A minibinder for a phage integrase domain from Aliarcobacter butzleri

The target was a protein from Aliarcobacter butzleri that contains a phage integrase central domain, and the sequence used may be just one domain of it. The site was a largely helical surface, edged by loops, that mixed aromatic and charged side chains.

Target sequence: MIFEEYGLRILKATSSNRGKLTQDDIERLFINHIVPFFSHFELKDVSSLDILEFLKRMDEHFSNDRAKRVKNILNLIFGSAVDDEIISKNPFSAQLIKKHKFKKKVSKTKAYTIFEVKKML

The 91-residue starting binder: SDEEENQAMASFLADAHMNHYFRFRKQGKSRKEAAAIAARNALGGIFTKERIEEGIRILAKLDSDEDIFRGFRSHTLKVLREQRRAAKAAQ

Predicted structure:
Amino acid sequence: MIFEEYGLRILKATSSNRGKLTQDDIERLFINHIVPFFSHFELKDVSSLDILEFLKRMDEHFSNDRAKRVKNILNLIFGSAVDDEIISKNPFSAQLIKKHKFKKKVSKTKAYTIFEVKKML
Amino acid sequence: SDEEENQAMASFLADAHMNHYFRFRKQGKSRKEAAAIAARNALGGIFTKERIEEGIRILAKLDSDEDIFRGFRSHTLKVLREQRRAAKAAQ
Repeated sequence: MIFEEYGLRILKATSSNRGKLTQDDIERLFINHIVPFFSHFELKDVSSLDILEFLKRMDEHFSNDRAKRVKNILNLIFGSAVDDEIISKNPFSAQLIKKHKFKKKVSKTKAYTIFEVKKML
Repeated sequence: SDEEENQAMASFLADAHMNHYFRFRKQGKSRKEAAAIAARNALGGIFTKERIEEGIRILAKLDSDEDIFRGFRSHTLKVLREQRRAAKAAQ
């Protein structure tokens, strides 16, 4: 089961649980933030480490509020995949993910590159 | 602002591209092959007209001020323009 196809199907199937503006925003967040990292995956192949790396990248580029919203969408998709018996375990149940905390931001507009960090030292 | 948002999205897509690029280089793909496949994977498998045009607008406006963003921008714009041409030919 390809992640991108399943994820979009679940978000559309659960649309009655949300208002239209909220649904449009969730689908945009999925396409713009989740798809770039996970579109090539089958659901069963996504590890907790893959999710942790993704959350780190979200943290580097976006506000904590957006990163948390995207995290919640991703968790919904994997939770539904467990309920549908496509996978046996939700990768979000791992302690690595439960203990993850988003970093406090100095600026909301960009993460520093390794080059920029070296210049600051 | 819209400019800051577009820059953040471009940087994020560059990170996704580089992650895929290095994975394919480790698998033995040439630099050219790895870059093309990585750009395609970072865009996903669903190419609607709206997604293609939005991606082109964002990347065309955000000319890179860093070498890594210029490489990402070039490869991704090439893929998006190829997909736009393919979509028009199918109409």

The binder's first helix lay across the target's H33, P36, F37, R57, H61 and F62, while its second helix and the following loop reached the target's S39, H40 and E4. All structures and outcomes here were computed, with each verdict coming from a prediction and none from an experiment. A script chose the replacements, and each variant was built on and compared with the reference, the best design up to that point.

Variant 1. We begin with S11G and F12R, both in the binder's first helix. S11 only grazed the target's H61, whereas F12 nestled among the target's H33, F37, F54, R57, M58, H61 and F62. With this pair, the predicted hold on the target loosened sharply. The variant could not be placed reliably. Arginine probably suited that largely nonpolar pocket poorly, though the two replacements shared the result.

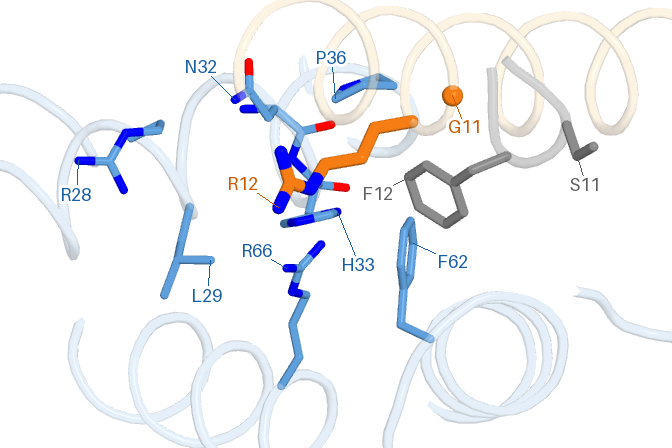
The binder's F12R and S11G, laid onto the earlier pose near target H33, P36 and F62, with old side chains gray, new ones orange and target residues blue. Each close-up shows one of several predicted models, with close polar atoms joined by dashes; the description keeps to bonds found in a majority of the models.

Variant 2. Next came H20D and G44Q. H20, in the first helix, hydrogen-bonded to the backbone of target P36 and leaned on H40, while G44, in the second, brushed the target's E4, V35 and S39. As long as both were included, the binder was predicted to fall far short of the reference. No trustworthy arrangement emerged. Aspartate cannot normally donate a hydrogen bond as histidine does, but glutamine may also have crowded its neighbors.

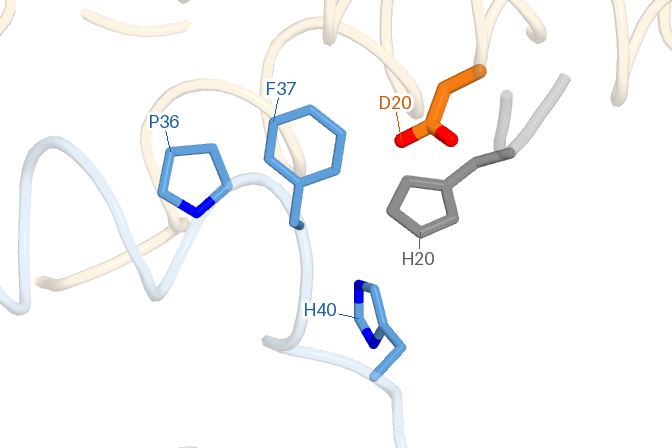
The binder's H20D beside target P36, F37 and H40.

Variant 3. E5I replaced a glutamate near the start of the first helix that formed a salt bridge with target R66. Think of it as a large downgrade to predicted binding. The binder's position became uncertain. Isoleucine offers an arginine no countercharge, so the bridge may have anchored this end of the helix.

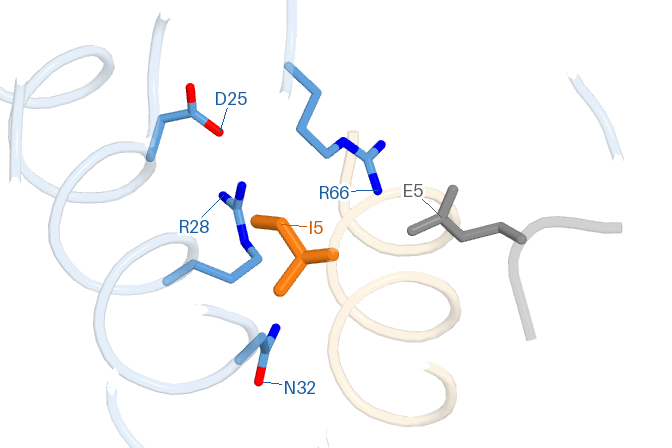
The binder's E5I, laid onto the earlier pose near target N32 and R66.

Variant 4. F12S changed only the ring that sat between the target's F37, M58 and F62. When binding was assessed, this variant was predicted to bind far less strongly than the reference. It found no convincing seat on the target. Serine is small and polar, and presumably left the pocket unfilled.

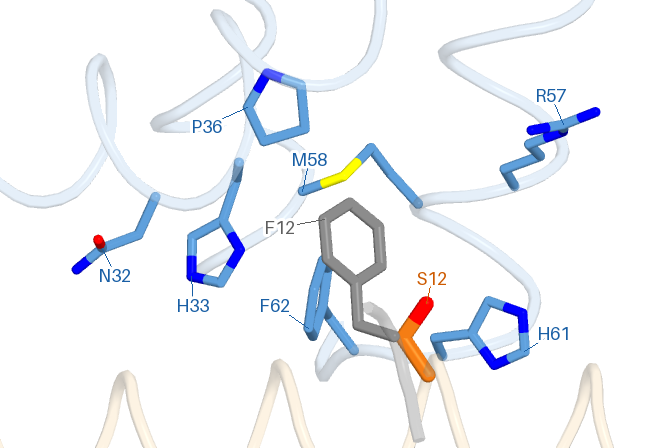
The binder's F12S among target H33, M58, H61 and F62.

Variant 5. E5D shortened the binder's partner for target R66, and F12L put an aliphatic side chain in place of the pocket ring. With these two, the modelled grip slackened greatly. The complex was too uncertain to read contacts from. Keeping the charge and the hydrophobicity was not enough, which suggested that reach or shape mattered at one position or both.

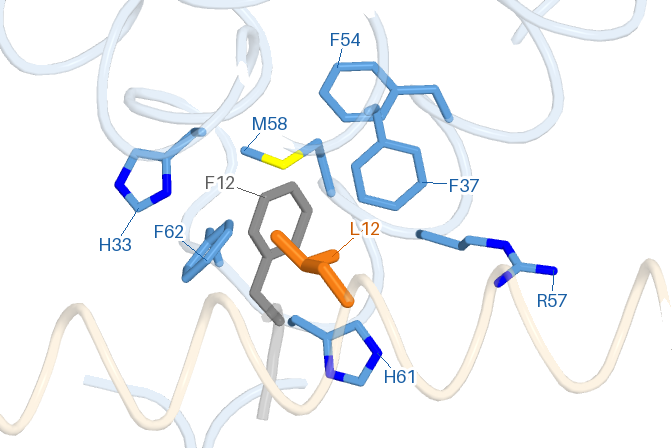
The binder's F12L facing target F37, F54, M58 and F62.

Variant 6. G44S added a small side chain where the second helix skimmed the target's E4, V35 and S39. With it included, the binder was expected to track the reference closely. Serine still lightly met V35 and S39, while hydrogen bonds from binder G45 to target E4 and from binder R51 to the backbone of target I31 disappeared. This edge apparently had some slack. The starting design remained the reference.

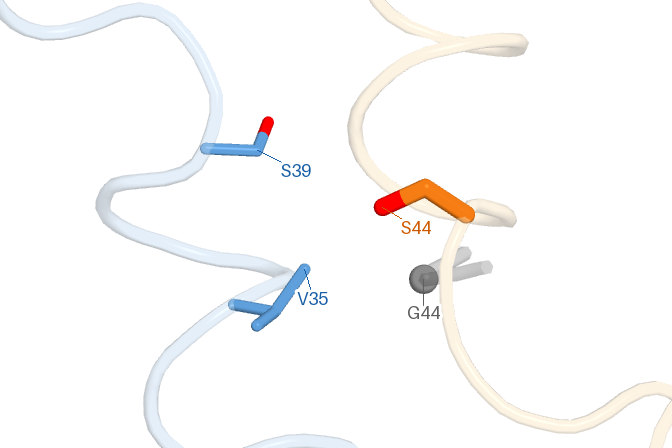
The binder's G44S by target V35 and S39, with the old binder laid onto the new pose.

Variant 7. F12Q put an amide in place of the ring that met the target's H33, F37 and F62. It amounted to a steep downgrade in computed binding. No dependable binding mode appeared. Glutamine is longer than serine, but it probably could not substitute for a broad, nonpolar face either.

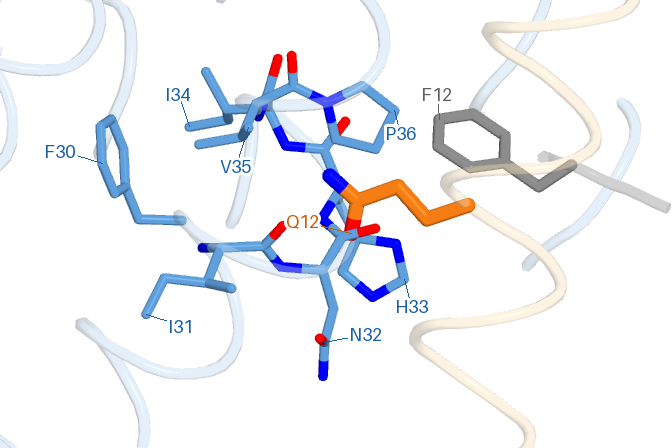
The binder's F12Q, laid onto the earlier pose near target N32, H33 and P36.

Variant 8. A16G removed a first-helix methyl group that rested against the target's P36 and F37. On assessment, the variant was predicted to bind less strongly than the reference. Its placement was unclear. Glycine may have cost both a snug contact and some helix stability.

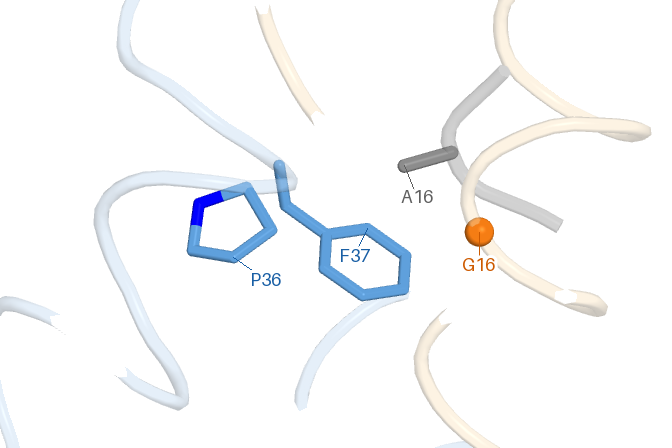
The binder's A16G opposite target P36 and F37.

Variant 9. E4D and N6D changed two residues near the binder's N-terminus, neither in lasting contact with the target. With them, the predicted hold tightened greatly. The aspartates made no lasting contact either. Elsewhere, binder I46 gained a contact with target L8, and binder R51 lost its hydrogen bond to the backbone of target I31. These shifts did not explain so large a gain. Aspartates can stabilize the first turn of a helix, but that was only a possibility, and neither could be credited alone. Both were carried forward in the new reference.

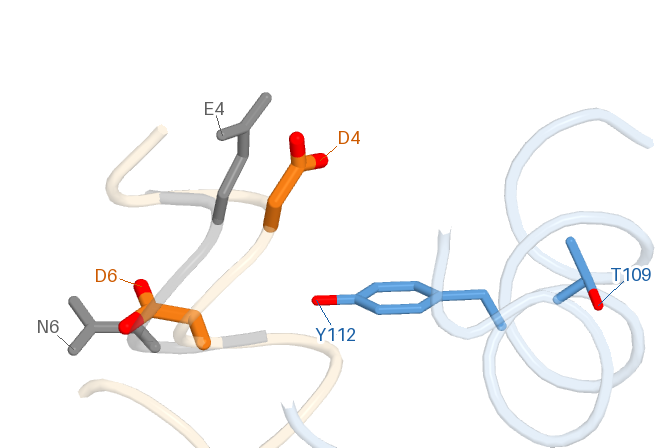
The binder's E4D and N6D, shown with target T109 and Y112.

Variant 10. A8F and L13A made one first-helix side chain larger and another smaller. A8 had lain against target F62, and L13 against target P36. As long as both were present, the binder was predicted to trail the reference badly. It could not be positioned with any assurance. Crowding at F62, lost cover over P36, or both could have been responsible.

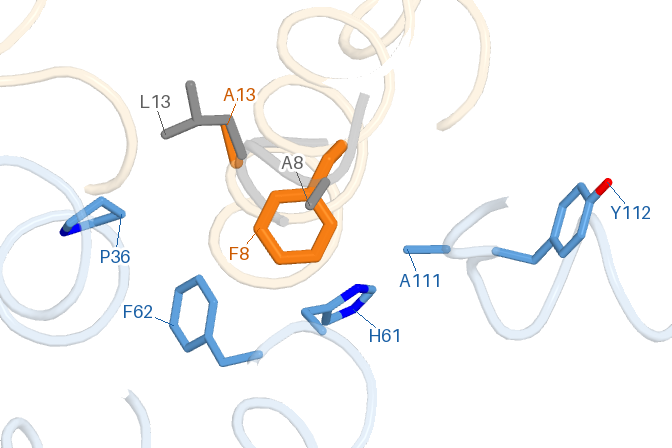
The binder's A8F and L13A near target P36, H61 and F62.

Variant 11. I46L changed the loop after the second helix, where I46 touched the target's E4 and L8 and made a backbone hydrogen bond to that E4. Think of it as an upgrade to predicted binding. The pose shifted, and leucine settled against the target's I31 and N32. Binder D15 gained a hydrogen bond to the backbone of target I114 and no longer sat near the like charge of target E60. Binder M18 reached target F115, and binder R23 reached target F41, while binder G45 and R51 lost their contacts with target E4 and I31, respectively. Leucine's different branching may have allowed a better overall seating. This variant became the reference.

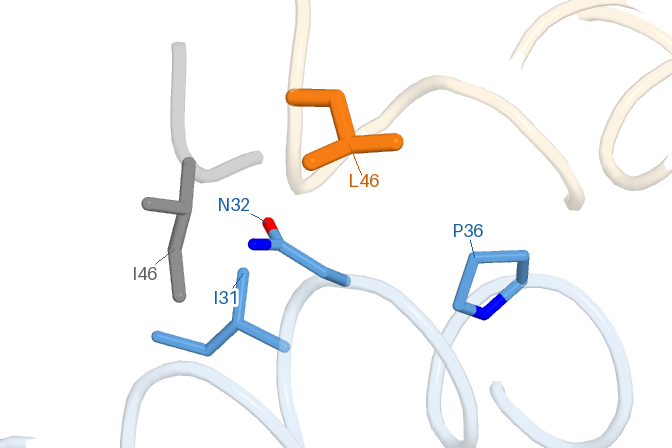
The binder's I46L by target I31, N32 and P36, with the old binder laid onto the new pose.

Variant 12. A16E put a longer, charged side chain where alanine met the target's P36 and F37. Here the computed binding was far weaker than that of the reference. Glutamate kept those contacts, reached target F54 and formed a salt bridge with target R57. However, binder D15 lost its own bridge to R57, and binder F12 lost contact with F37 and R57. The new bridge seemed to come at the expense of better interactions next door.

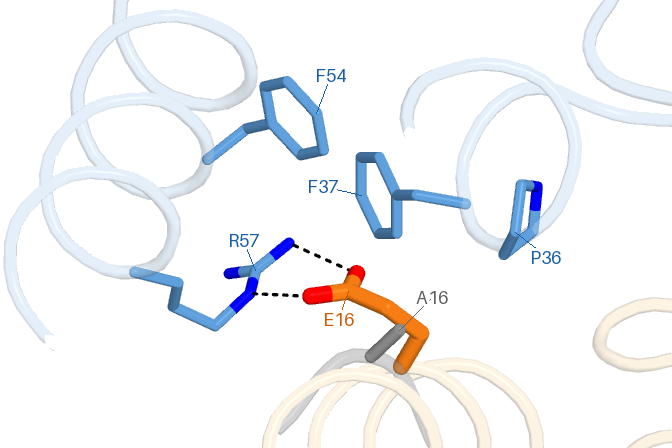
The binder's A16E among target P36, F37, F54 and R57.

Variant 13. E5I returned, now with A8L, at the binder positions that had paired with target R66 and touched target F62. With both, the predicted hold loosened drastically. No credible pose was found. E5I alone had already been very costly in the starting design, so this said little about leucine at position 8.

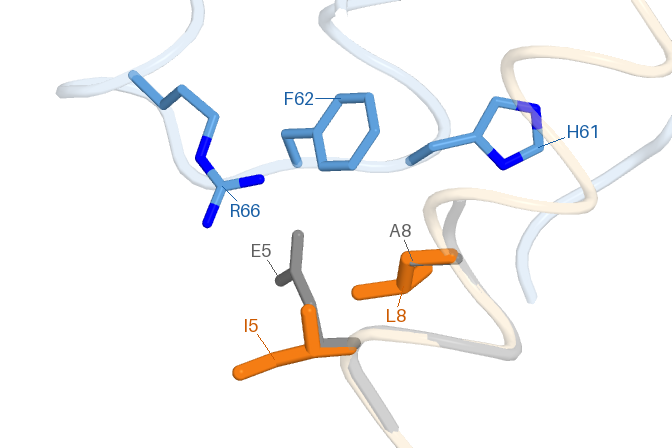
The binder's A8L and E5I, laid onto the earlier pose near target H61, F62 and R66.

Variant 14. A16G was tried on the current reference, again deleting the methyl that faced the target's P36 and F37. With it included, the binder was expected to underperform by a wide margin. This time a pose was available, and glycine made only glancing contact with those two residues. Taken with A16E, this suggested a space that alanine fitted closely.

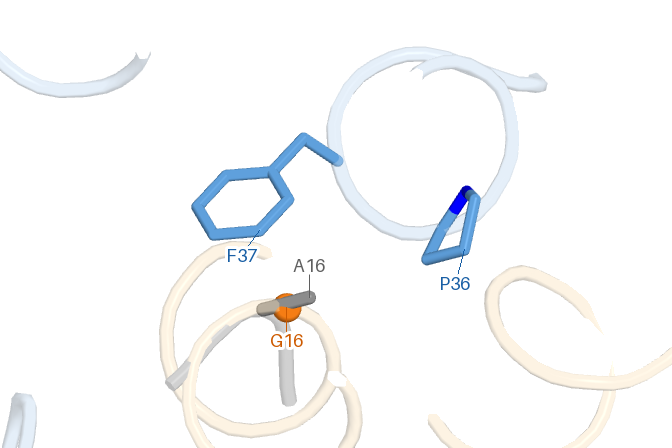
The binder's A16G next to target P36 and F37.

Variant 15. F12E and H20Q replaced the pocket ring and the histidine that bonded to the backbone of target P36 and now rested on target F37. The pair was a severe downgrade to modelled binding. The binder's location was left in doubt. Burying a carboxylate was a likely cause, in keeping with the other losses at position 12, so the effect of glutamine remained unknown.

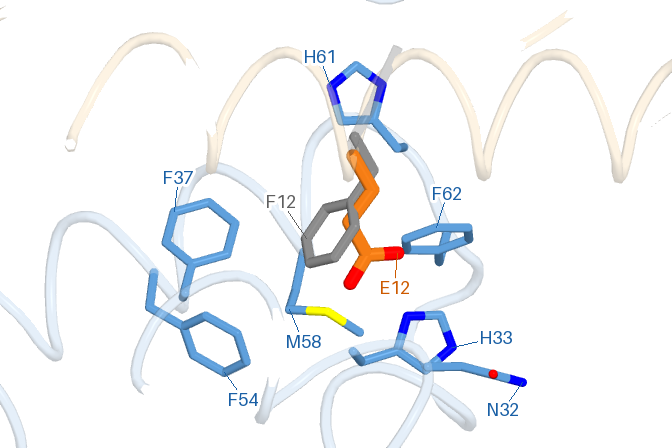
The binder's F12E, laid onto the earlier pose among target H33, F37, M58 and F62.

Variant 16. S11G was paired with N41E. S11 just reached target H61, while N41, in the second helix, touched and hydrogen-bonded to target H40 and bonded through its backbone to target S39. When assessed, the variant was predicted to bind about as strongly as the reference. Glycine stayed faintly in touch with H61. Glutamate kept the backbone bond and the packing but lost the hydrogen bond to H40, and binder M18 left target F115. Those contacts were apparently dispensable, and the tolerance of S11G here pointed toward F12R as the trouble in variant 1. Neither replacement was kept.

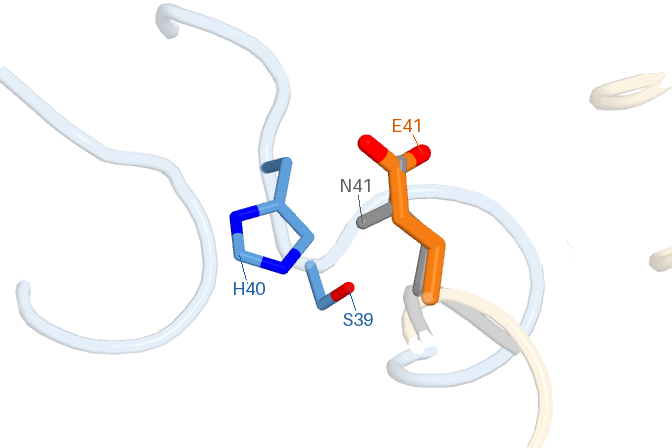
The binder's N41E beside target S39 and H40.

The best design overall was variant 11, carrying E4D, N6D and I46L. Its interface was modelled with confidence, and its predicted binding was far better than that of the starting design.

Final sequence: SDEDEDQAMASFLADAHMNHYFRFRKQGKSRKEAAAIAARNALGGLFTKERIEEGIRILAKLDSDEDIFRGFRSHTLKVLREQRRAAKAAQ

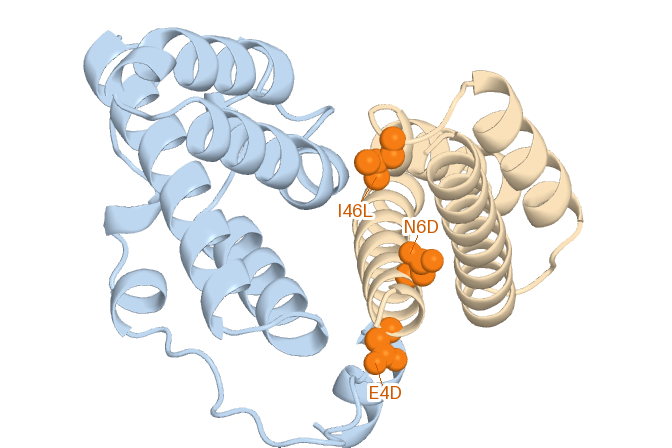
The whole final complex, with the target pale blue, the binder pale orange and the side chains that differ from the start as orange spheres.

So what did this target want? The predictions favored a helix with phenylalanine at binder position 12, filling the pocket around target F37, M58 and F62, alanine at 16 against target P36 and F37, and glutamate at 5 paired with target R66. They also favored leucine at 46 beside target I31 and N32 and, for unclear reasons, aspartates at 4 and 6 together.

The binder's A8, L13 and H20 were changed only in losing pairs, so keeping them was prudent, though their separate worth was unproven. Binder M9 on target H33 and F62, D15 on target R57 and H61, and F22 and F69 on target F115 belonged to the final interface but were never varied. Positions 11, 41 and 44 accepted glycine, glutamate and serine, respectively. The predictions argued against polar or charged residues at 12, glycine or glutamate at 16, and giving up the acid at 5, and they gave no reward for a new salt bridge that disturbed the packing beside it.